The target is an arsenate reductase-related protein from Alicyclobacillus, possibly a single domain of it, and the binder is a nanobody.

Target sequence: MYSLYHLYGYRRCSTCRNAQAFLERLGADVSFHDIVEHPPDVATLHTWLEAVGGDIRSLVNTRGEVYRRRGLKEVAWPVDTWLEEMHRDGKLIRRPVLVTPSERVIVGFDEAAYRDAVAEEQAP

Starting nanobody: QVKLEESGGGSVQTGGSLRLTCAASGRTGRVRAMGWFRQAPGKEREFVSGIRWRDGYTGYADSVKGRFTISRDNAKNTVDLQMNSLKPEDTAIYYCAAKEGYLGIRRIERYDYWGQGTQVTVSS

Co-folded model of the target and the binder:
Amino acid sequence: MYSLYHLYGYRRCSTCRNAQAFLERLGADVSFHDIVEHPPDVATLHTWLEAVGGDIRSLVNTRGEVYRRRGLKEVAWPVDTWLEEMHRDGKLIRRPVLVTPSERVIVGFDEAAYRDAVAEEQAP
Amino acid sequence: QVKLEESGGGSVQTGGSLRLTCAASGRTGRVRAMGWFRQAPGKEREFVSGIRWRDGYTGYADSVKGRFTISRDNAKNTVDLQMNSLKPEDTAIYYCAAKEGYLGIRRIERYDYWGQGTQVTVSS
Repeated sequence: MYSLYHLYGYRRCSTCRNAQAFLERLGADVSFHDIVEHPPDVATLHTWLEAVGGDIRSLVNTRGEVYRRRGLKEVAWPVDTWLEEMHRDGKLIRRPVLVTPSERVIVGFDEAAYRDAVAEEQAP
Repeated sequence: QVKLEESGGGSVQTGGSLRLTCAASGRTGRVRAMGWFRQAPGKEREFVSGIRWRDGYTGYADSVKGRFTISRDNAKNTVDLQMNSLKPEDTAIYYCAAKEGYLGIRRIERYDYWGQGTQVTVSS
């Protein structure tokens, strides 16, 4: 069976490009999705929230200019508002996000986690 | 092909406890999550509890939170459902299910393999 990895990121983000290159060196077949040009819909973001155990803050790009400029450290938004704002502006989403063929979700580029995920997909 | 076998069902009085076990066998290396569903007479099958294999993340239906506990044993390829403080409305056939993806543990349509079910009856 053909297995496709989905990498969500921003094409001008060097960390995202490094993550894609790393996965390809491991032999993964990667489809890249630009979250700024095509922000994920709320349903997709909800699945990522499930994967991180409901921790919305782990999905937020708190180091980003949008987060700082809008003063989002000070807000107390409910989860659904966070997801709607992420859909409106993909720069608010922490990147990259890797979704493996078996739907494991890894937020941020972590080489050890990526190696482990690829090995898991290749196990009999 | 993954085979699921439930055990531990039976009859108890209100307030009692039962422990269900589901044993997975066959080609289990791609199982990523398992769960329990139940179907009462005249009702649709509904989610009870689920667990992700890799990280142990658990979900529960609101109606069973605090009373039921799901756990896994990776070495035995089993999943248990400890059911405490049982009520007559918990009476149902309980089905074990398994899926090859990590996401959507609450979604019945995401489960690939099903057991044959075990009856749980809670009397007044």

The site on the target spans a helix bearing Thr47, Glu50 and Ala51, a loop and strand from Pro101 to Val105, and the C-terminal stretch from Asp116 to Pro124. It is largely acidic, although it includes Arg104. Numbering runs sequentially along each chain and follows no antibody scheme.

All structures here are computer models, and their effects on binding are predicted rather than measured. Each mutant is built on the baseline, the best design up to that point. Mutations are always in the nanobody, and the residues they touch are the target's.

## Mutant 1: positions 100, 101 and 105

CDR3 receives leucine in place of Glu100 and asparagine in place of both Gly101 and Ile105. The first two only graze the target around Ser102, while Ile105 hydrogen-bonds through its backbone to Glu50.

The predicted consequence for complex formation is a large loss. The model cannot place the mutant reliably, so no contacts explain the result.

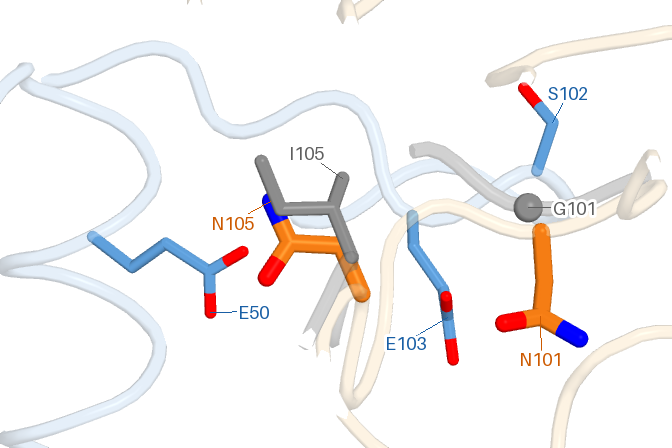
Asparagines in place of Ile105 and Gly101, overlaid on the baseline pose near target Glu50, Ser102 and Glu103, with old side chains gray, new ones orange and target residues blue. Throughout, dashed lines are the polar contacts of just the one model drawn; only those that persist from model to model count as bonds in the text.

## Mutant 2: positions 52, 102 and 105

This mutant has tyrosine in place of Arg52, glycine in place of Tyr102 and serine in place of Ile105. Arg52, in CDR2, hydrogen-bonds to the backbone of target Glu50 and Ala51. Tyr102 pairs backbones with target Ser102, lies against Glu103 and Arg104, and hydrogen-bonds to Glu120.

Per the model, binding moves sharply downward, and no dependable pose emerges. Removing two well-connected side chains together is a plausible cause.

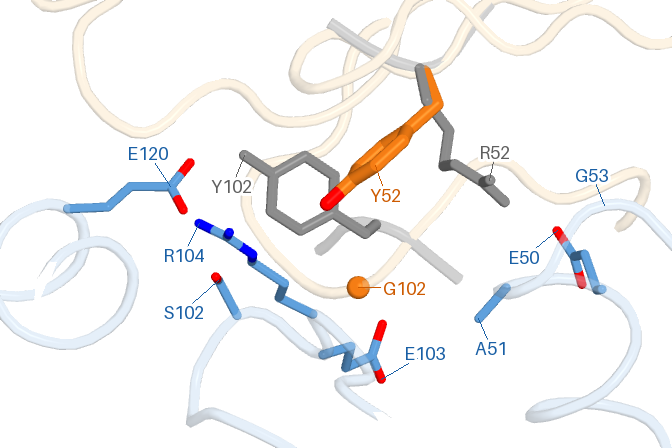
Glycine in place of Tyr102 and tyrosine in place of Arg52, overlaid on the baseline pose near target Ala51, Ser102 and Glu120.

## Mutant 3: positions 52, 103 and 110

Here tryptophan stands in place of Arg52, and lysine in place of both Leu103 and Arg110. Leu103 nestles among target Thr47, Ala51, Glu103 and Val105, and Arg110 forms a salt bridge with Glu103.

In summary, this is a major predicted setback, again with an uncertain pose. Lysine preserves the charge at 110 but puts a new one in fairly nonpolar surroundings at 103. The effects cannot be separated.

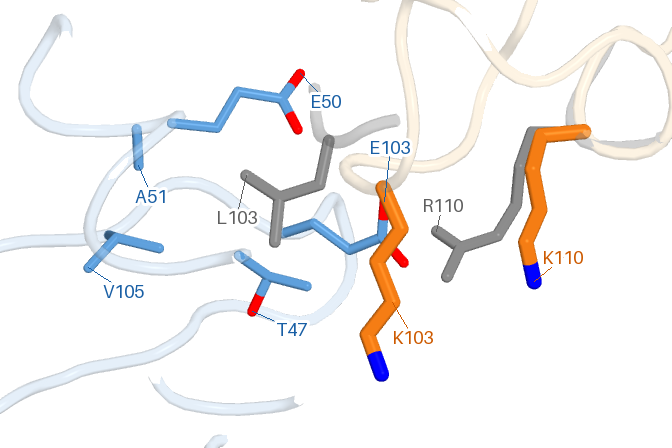
Lysines in place of Leu103 and Arg110, overlaid on the baseline pose near target Thr47, Ala51, Glu103 and Val105.

## Mutant 4: position 54

The only mutation is glutamine in place of Arg54. This CDR2 arginine forms salt bridges with target Asp116 and Glu120 while resting against the like-charged Arg104.

The mutation severely compromises predicted affinity and leaves no trustworthy pose. Glutamine is shorter and neutral, so the salt bridges probably matter more than any repulsion from the target's arginine.

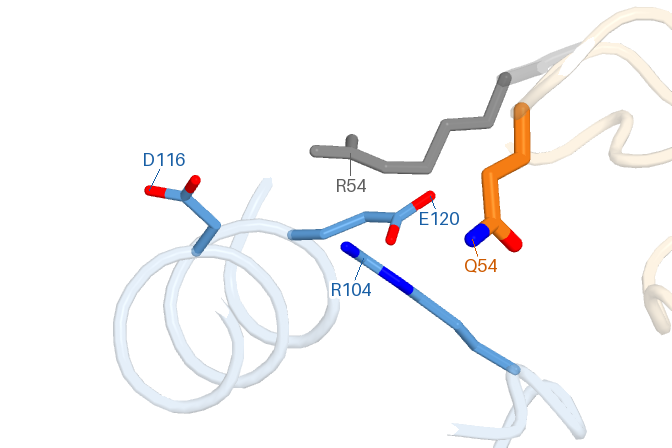
Glutamine in place of Arg54, with target Arg104, Asp116 and Glu120.

## Mutant 5: position 101

CDR3 takes lysine in place of Gly101, which barely reaches target Ser102 and Glu103.

The computed result is a large gain in complex formation, and this mutant becomes the baseline. Lys101 packs against both residues, although the binder's Leu103 loses its backbone hydrogen bond to Glu103. A long side chain likely fills space that glycine leaves empty. Its charge may also suit the acidic surface, but no salt bridge appears.

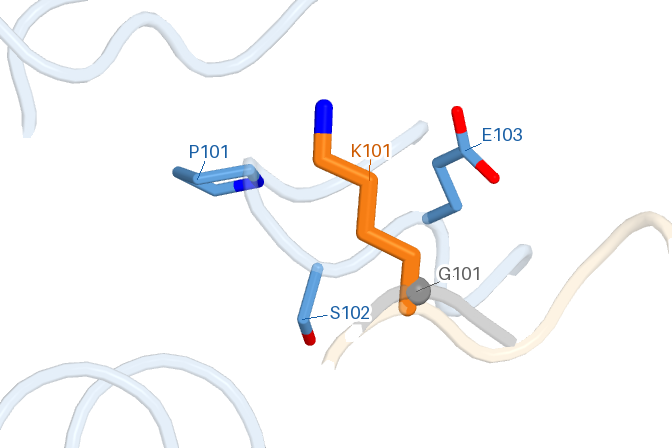
Lysine in place of Gly101, with target Pro101, Ser102 and Glu103.

## Mutant 6: positions 29, 101 and 104

The mutations are serine in place of Gly29, arginine in place of Lys101 and methionine in place of Gly104. Gly29, in CDR1, brushes target Pro124, Lys101 lies against Ser102 and Glu103, and Gly104 makes a backbone hydrogen bond to Glu50.

Modelled binding moves upward, and all three mutations carry forward. Ser29 hydrogen-bonds to the Pro124 backbone, Arg101 adds a salt bridge to Glu103, and Met104 packs on Thr47 while keeping the Glu50 bond. Elsewhere in the binder, Leu103 recovers its backbone bond and Arg30 loses one to the target's Glu121 backbone. Each new side chain adds a contact, so any could contribute.

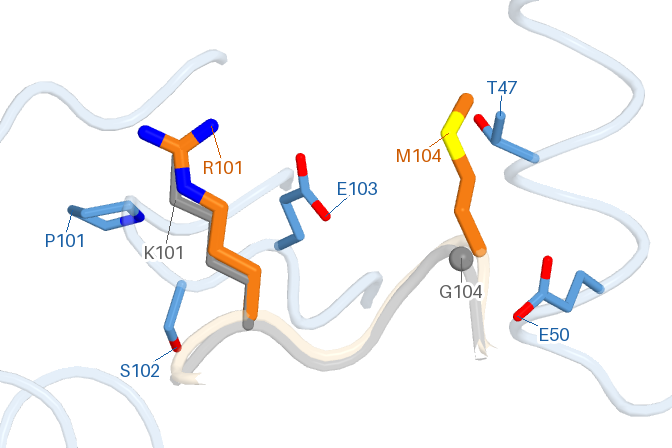
Arginine in place of Lys101 and methionine in place of Gly104, with target Thr47, Glu50, Ser102 and Glu103.

## Mutant 7: positions 33, 53 and 100

This mutant has valine in place of Ala33, leucine in place of Trp53 and arginine in place of Glu100. The first two make no lasting contact with the target, and Glu100 only skims Ser102.

The prediction amounts to an improvement, making this the new baseline. The new side chains touch no more than the old, though the binder's Arg30 regains its bond to Glu121. Direct contacts explain little here. A more positive charge or better-supported loops may be responsible.

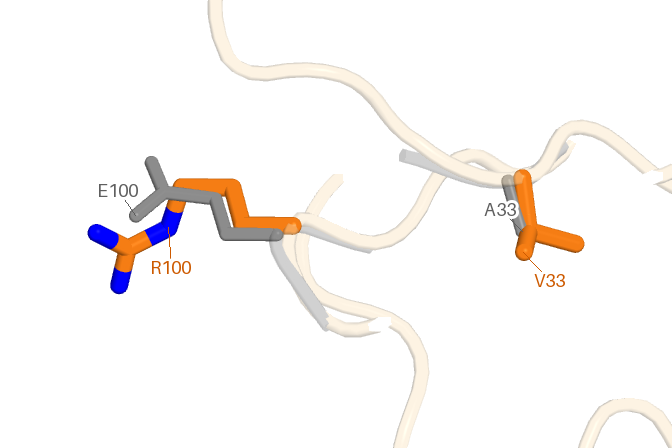
Arginine in place of Glu100 and valine in place of Ala33, with no target residue near enough to draw.

## Mutant 8: position 102

The single mutation is glutamine in place of Tyr102. Besides pairing backbones with target Ser102, the tyrosine packs against Glu103, Arg104 and Glu120 and hydrogen-bonds to the last.

The mutation compromises predicted affinity and is dropped. Gln102 keeps the backbone pairing and the Arg104 contact but loses the rest. Tyrosine's broad ring and distal hydroxyl probably span a distance that glutamine cannot.

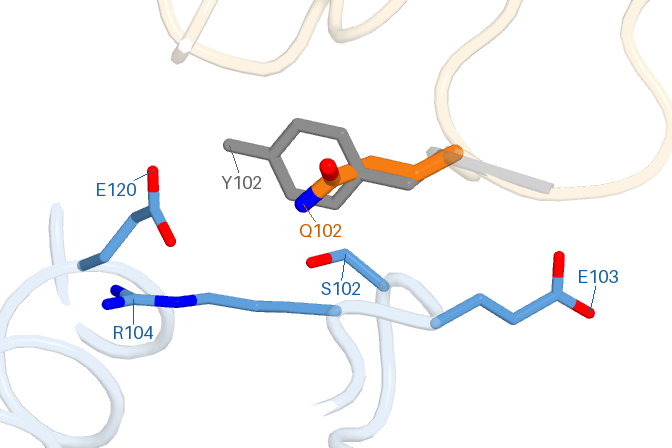
Glutamine in place of Tyr102, with target Ser102, Glu103, Arg104 and Glu120.

## Mutant 9: positions 54, 103 and 110

Isoleucine goes in place of Arg54, lysine in place of Leu103 and glutamate in place of Arg110. The arginines bridge to target Asp116 and Glu120, and to Glu103, respectively, while the leucine contacts Thr47, Ala51, Glu103 and Val105.

Complex formation suffers a large predicted loss. Ile54 touches only Arg104, and Glu110 has no steady partner. Lys103 gains a salt bridge to Glu103 but gives up the leucine's other neighbours, and the binder's Arg101 stops packing on Glu103. The lost arginine bridges are a likely cause, consistent with mutant 4.

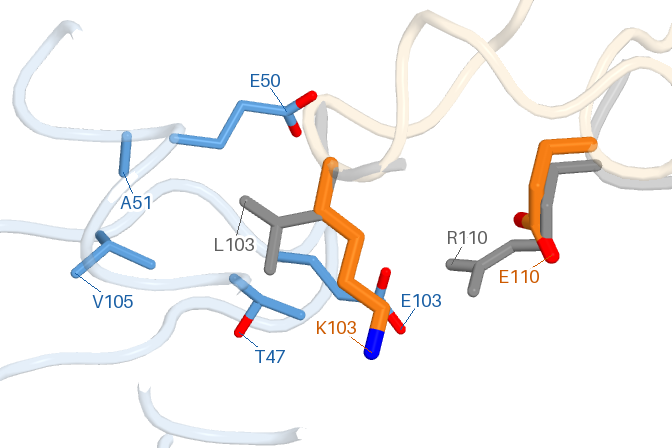
Lysine in place of Leu103 and glutamate in place of Arg110, with target Thr47, Ala51, Glu103 and Val105.

## Mutant 10: positions 30, 100 and 103

This mutant carries valine in place of Arg30, histidine in place of Arg100 and lysine in place of Leu103. Arg30 hydrogen-bonds to the backbone of target Glu121 and Ala123, Arg100 grazes Ser102, and Leu103 sits between helix and strand.

Per the model, binding falls steeply, with no settled pose. Valine cannot supply arginine's side-chain hydrogen bonds, and lysine may fit poorly at 103, but neither is tested alone.

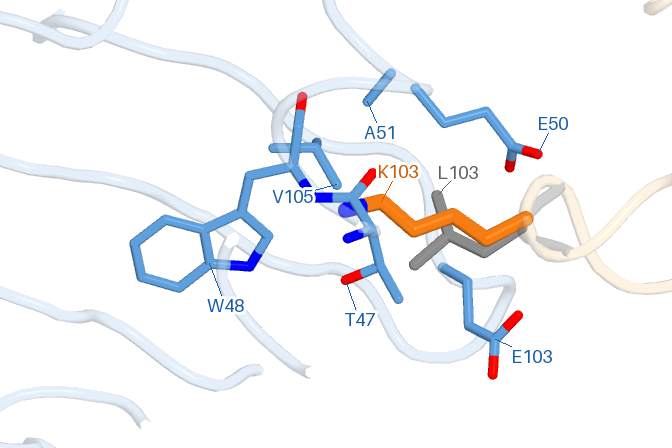
Lysine in place of Leu103, overlaid on the baseline pose near target Thr47, Ala51, Glu103 and Val105.

## Mutant 11: positions 30, 52 and 101

Tyrosine stands in place of both Arg30 and Arg52, and threonine in place of Arg101. The first two arginines bond to target backbone, at the C-terminus and at Glu50 and Ala51. Arg101 packs on Ser102 and Glu103, though its salt bridge is absent from this baseline's model.

The net prediction is a severe setback. Tyr30 barely meets Pro124, and Tyr52 merely rests on Ala51. Thr101 keeps its packing and hydrogen-bonds to Glu103, and the binder's Arg106 gains a salt bridge to Glu50. These additions apparently cannot offset the lost hydrogen bonds and positive charge.

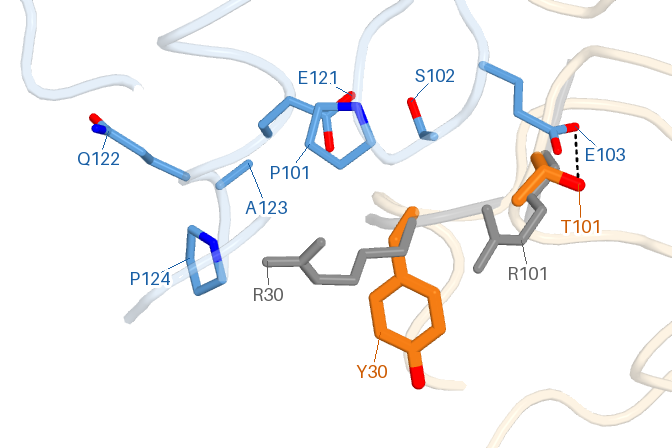
Threonine in place of Arg101 and tyrosine in place of Arg30, with target Ser102, Glu103, Glu121 and Pro124.

## Mutant 12: positions 29, 30 and 102

The mutations are threonine in place of Ser29, tyrosine in place of Arg30 and glutamine in place of Tyr102. The two CDR1 residues hydrogen-bond to the target's C-terminal backbone, and Tyr102 reaches from the strand to Glu120.

Together they greatly weaken predicted affinity. Thr29 preserves the Pro124 bond, Tyr30 trades hydrogen bonds for packing on Pro124, and Gln102 again loses Glu120. The drop exceeds that of mutant 8, suggesting an added cost in CDR1, most plausibly from losing Arg30.

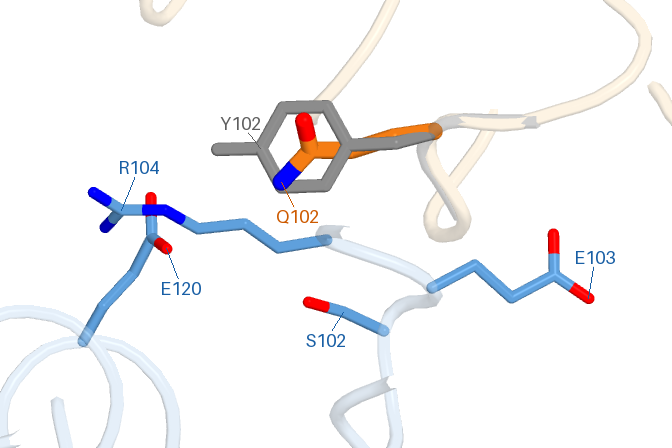
Glutamine in place of Tyr102, with target Ser102, Glu103, Arg104 and Glu120.

## Mutant 13: positions 29, 52 and 101

Here valine goes in place of Ser29, tryptophan in place of Arg52 and tyrosine in place of Arg101. Ser29 bonds to the target backbone at Pro124 and Arg52 at Glu50 and Ala51, while Arg101 lies along Ser102 and Glu103.

The modelled consequence is a large loss in complex formation. Val29 and Trp52 make none of those hydrogen bonds, though Tyr101 extends its packing to target Pro101. Nonpolar bulk seems a poor substitute for hydrogen bonds and charge here.

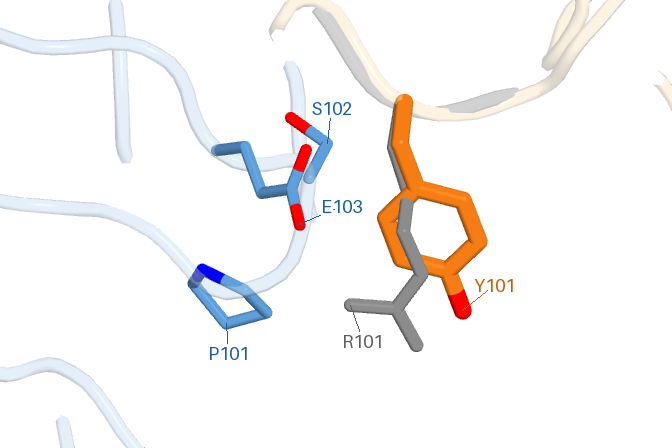
Tyrosine in place of Arg101, with target Pro101, Ser102 and Glu103.

## Mutant 14: position 103

The lone mutation is alanine in place of Leu103, which packs against target Thr47, Ala51, Glu103 and Val105 and makes a backbone hydrogen bond to Glu103.

Predicted binding moves neither clearly up nor down, so the baseline keeps its leucine. Ala103 retains only the bond and packing with Glu103. The leucine's wider packing therefore seems to add little, and any harm from lysine here would more likely reflect its charge or length.

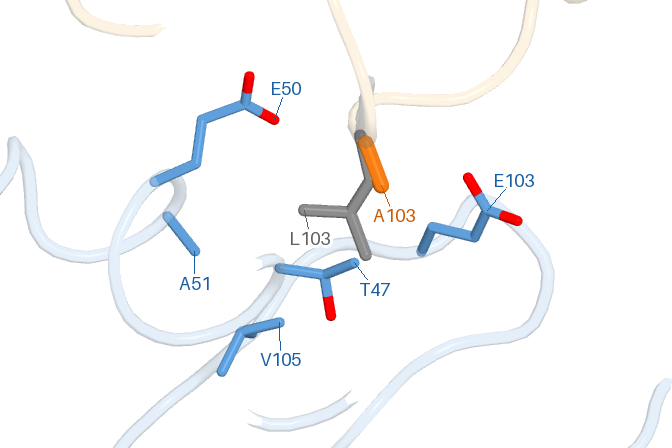
Alanine in place of Leu103, with target Thr47, Ala51, Glu103 and Val105.

## Mutant 15: positions 29, 52 and 103

This mutant has aspartate in place of Ser29, histidine in place of Arg52 and isoleucine in place of Leu103. The old residues hydrogen-bond, respectively, to target Pro124, to Glu50 and Ala51, and to Glu103.

Overall, the model predicts a heavy setback. All those bonds disappear: Asp29 and His52 hardly touch the target, and Ile103 packs only on Thr47 and Glu103. A new salt bridge from the binder's Arg106 to Glu50 does not compensate. Histidine is probably too short to replace arginine, and aspartate may be repelled by the acidic C-terminus.

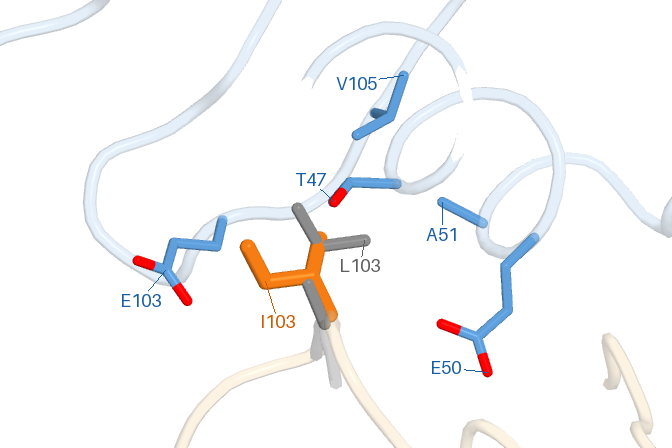
Isoleucine in place of Leu103, with target Thr47, Ala51, Glu103 and Val105.

## Mutant 16: positions 29, 57 and 102

Isoleucine goes in place of Ser29, phenylalanine in place of Tyr57 and aspartate in place of Tyr102. Ser29 bonds to target Pro124, Tyr57 lies against Glu50 and Gly53, and Tyr102 engages the strand and Glu120.

The mutations strongly compromise expected affinity. Phe57 keeps the same packing, but Ile29 loses the hydrogen bond. Asp102 retains only the backbone pairing and the Arg104 contact. As with glutamine, losing Glu120 probably hurts, and a negative charge between acidic residues may add to the cost.

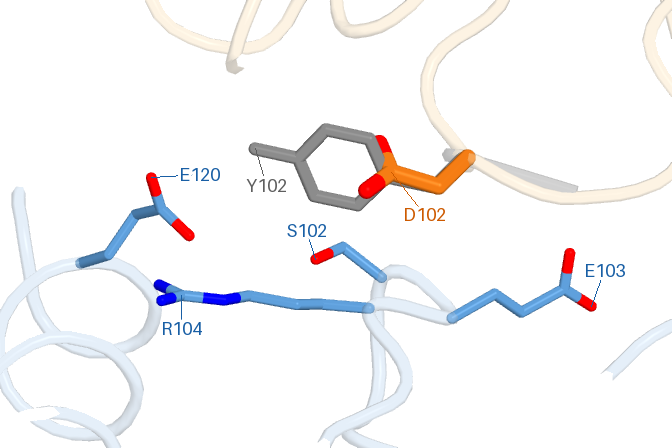
Aspartate in place of Tyr102, with target Ser102, Glu103, Arg104 and Glu120.

## The resulting design

Mutant 7 is the best overall, with a confidently modelled interface and predicted binding far above the start. It accumulates Ser29, Val33, Leu53, Arg100, Arg101 and Met104.

Final nanobody: QVKLEESGGGSVQTGGSLRLTCAASGRTSRVRVMGWFRQAPGKEREFVSGIRLRDGYTGYADSVKGRFTISRDNAKNTVDLQMNSLKPEDTAIYYCAAKRRYLMIRRIERYDYWGQGTQVTVSS

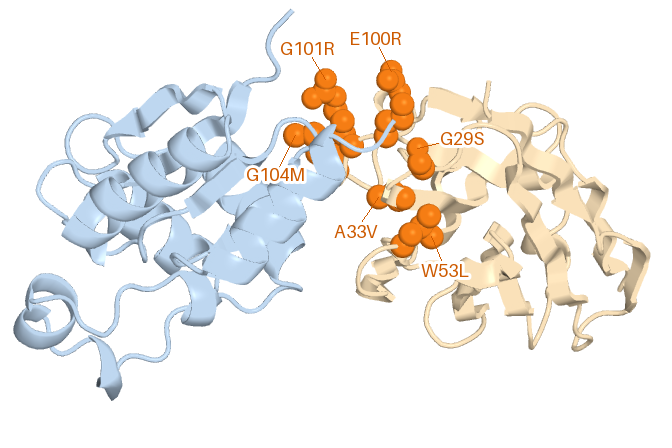
The final complex, with the target pale blue, the binder pale orange and side chains that differ from the start as orange spheres.

## What the target wants

The predictions favor a binder that meets this acidic site with long, positive side chains and hydrogen bonds to exposed backbone. Single mutations give the firmest evidence: keep Arg54 for target Asp116 and Glu120, keep Tyr102 across the strand and Glu120, and fill position 101, where lysine far outperforms glycine and arginine also serves.

Combined mutations suggest, less directly, keeping the binder's Arg52 for the Glu50 and Ala51 backbone, Arg30 and a small hydroxyl at 29 for the C-terminus, and Arg110 for Glu103. Arg32, never mutated, hydrogen-bonds to target Ser102. The CDR3 backbone from 102 to 105 bonds to target Ser102, Glu103 and Glu50, with methionine at 104 adding contact with Thr47. Position 103 accepts leucine or alanine.

The predictions argue against swapping the contact arginines for aromatic or shorter neutral residues and against shrinking Tyr102. Acidic residues at 29, 102 or 110 and lysine at 103 are also suspect, though each is seen only alongside other mutations.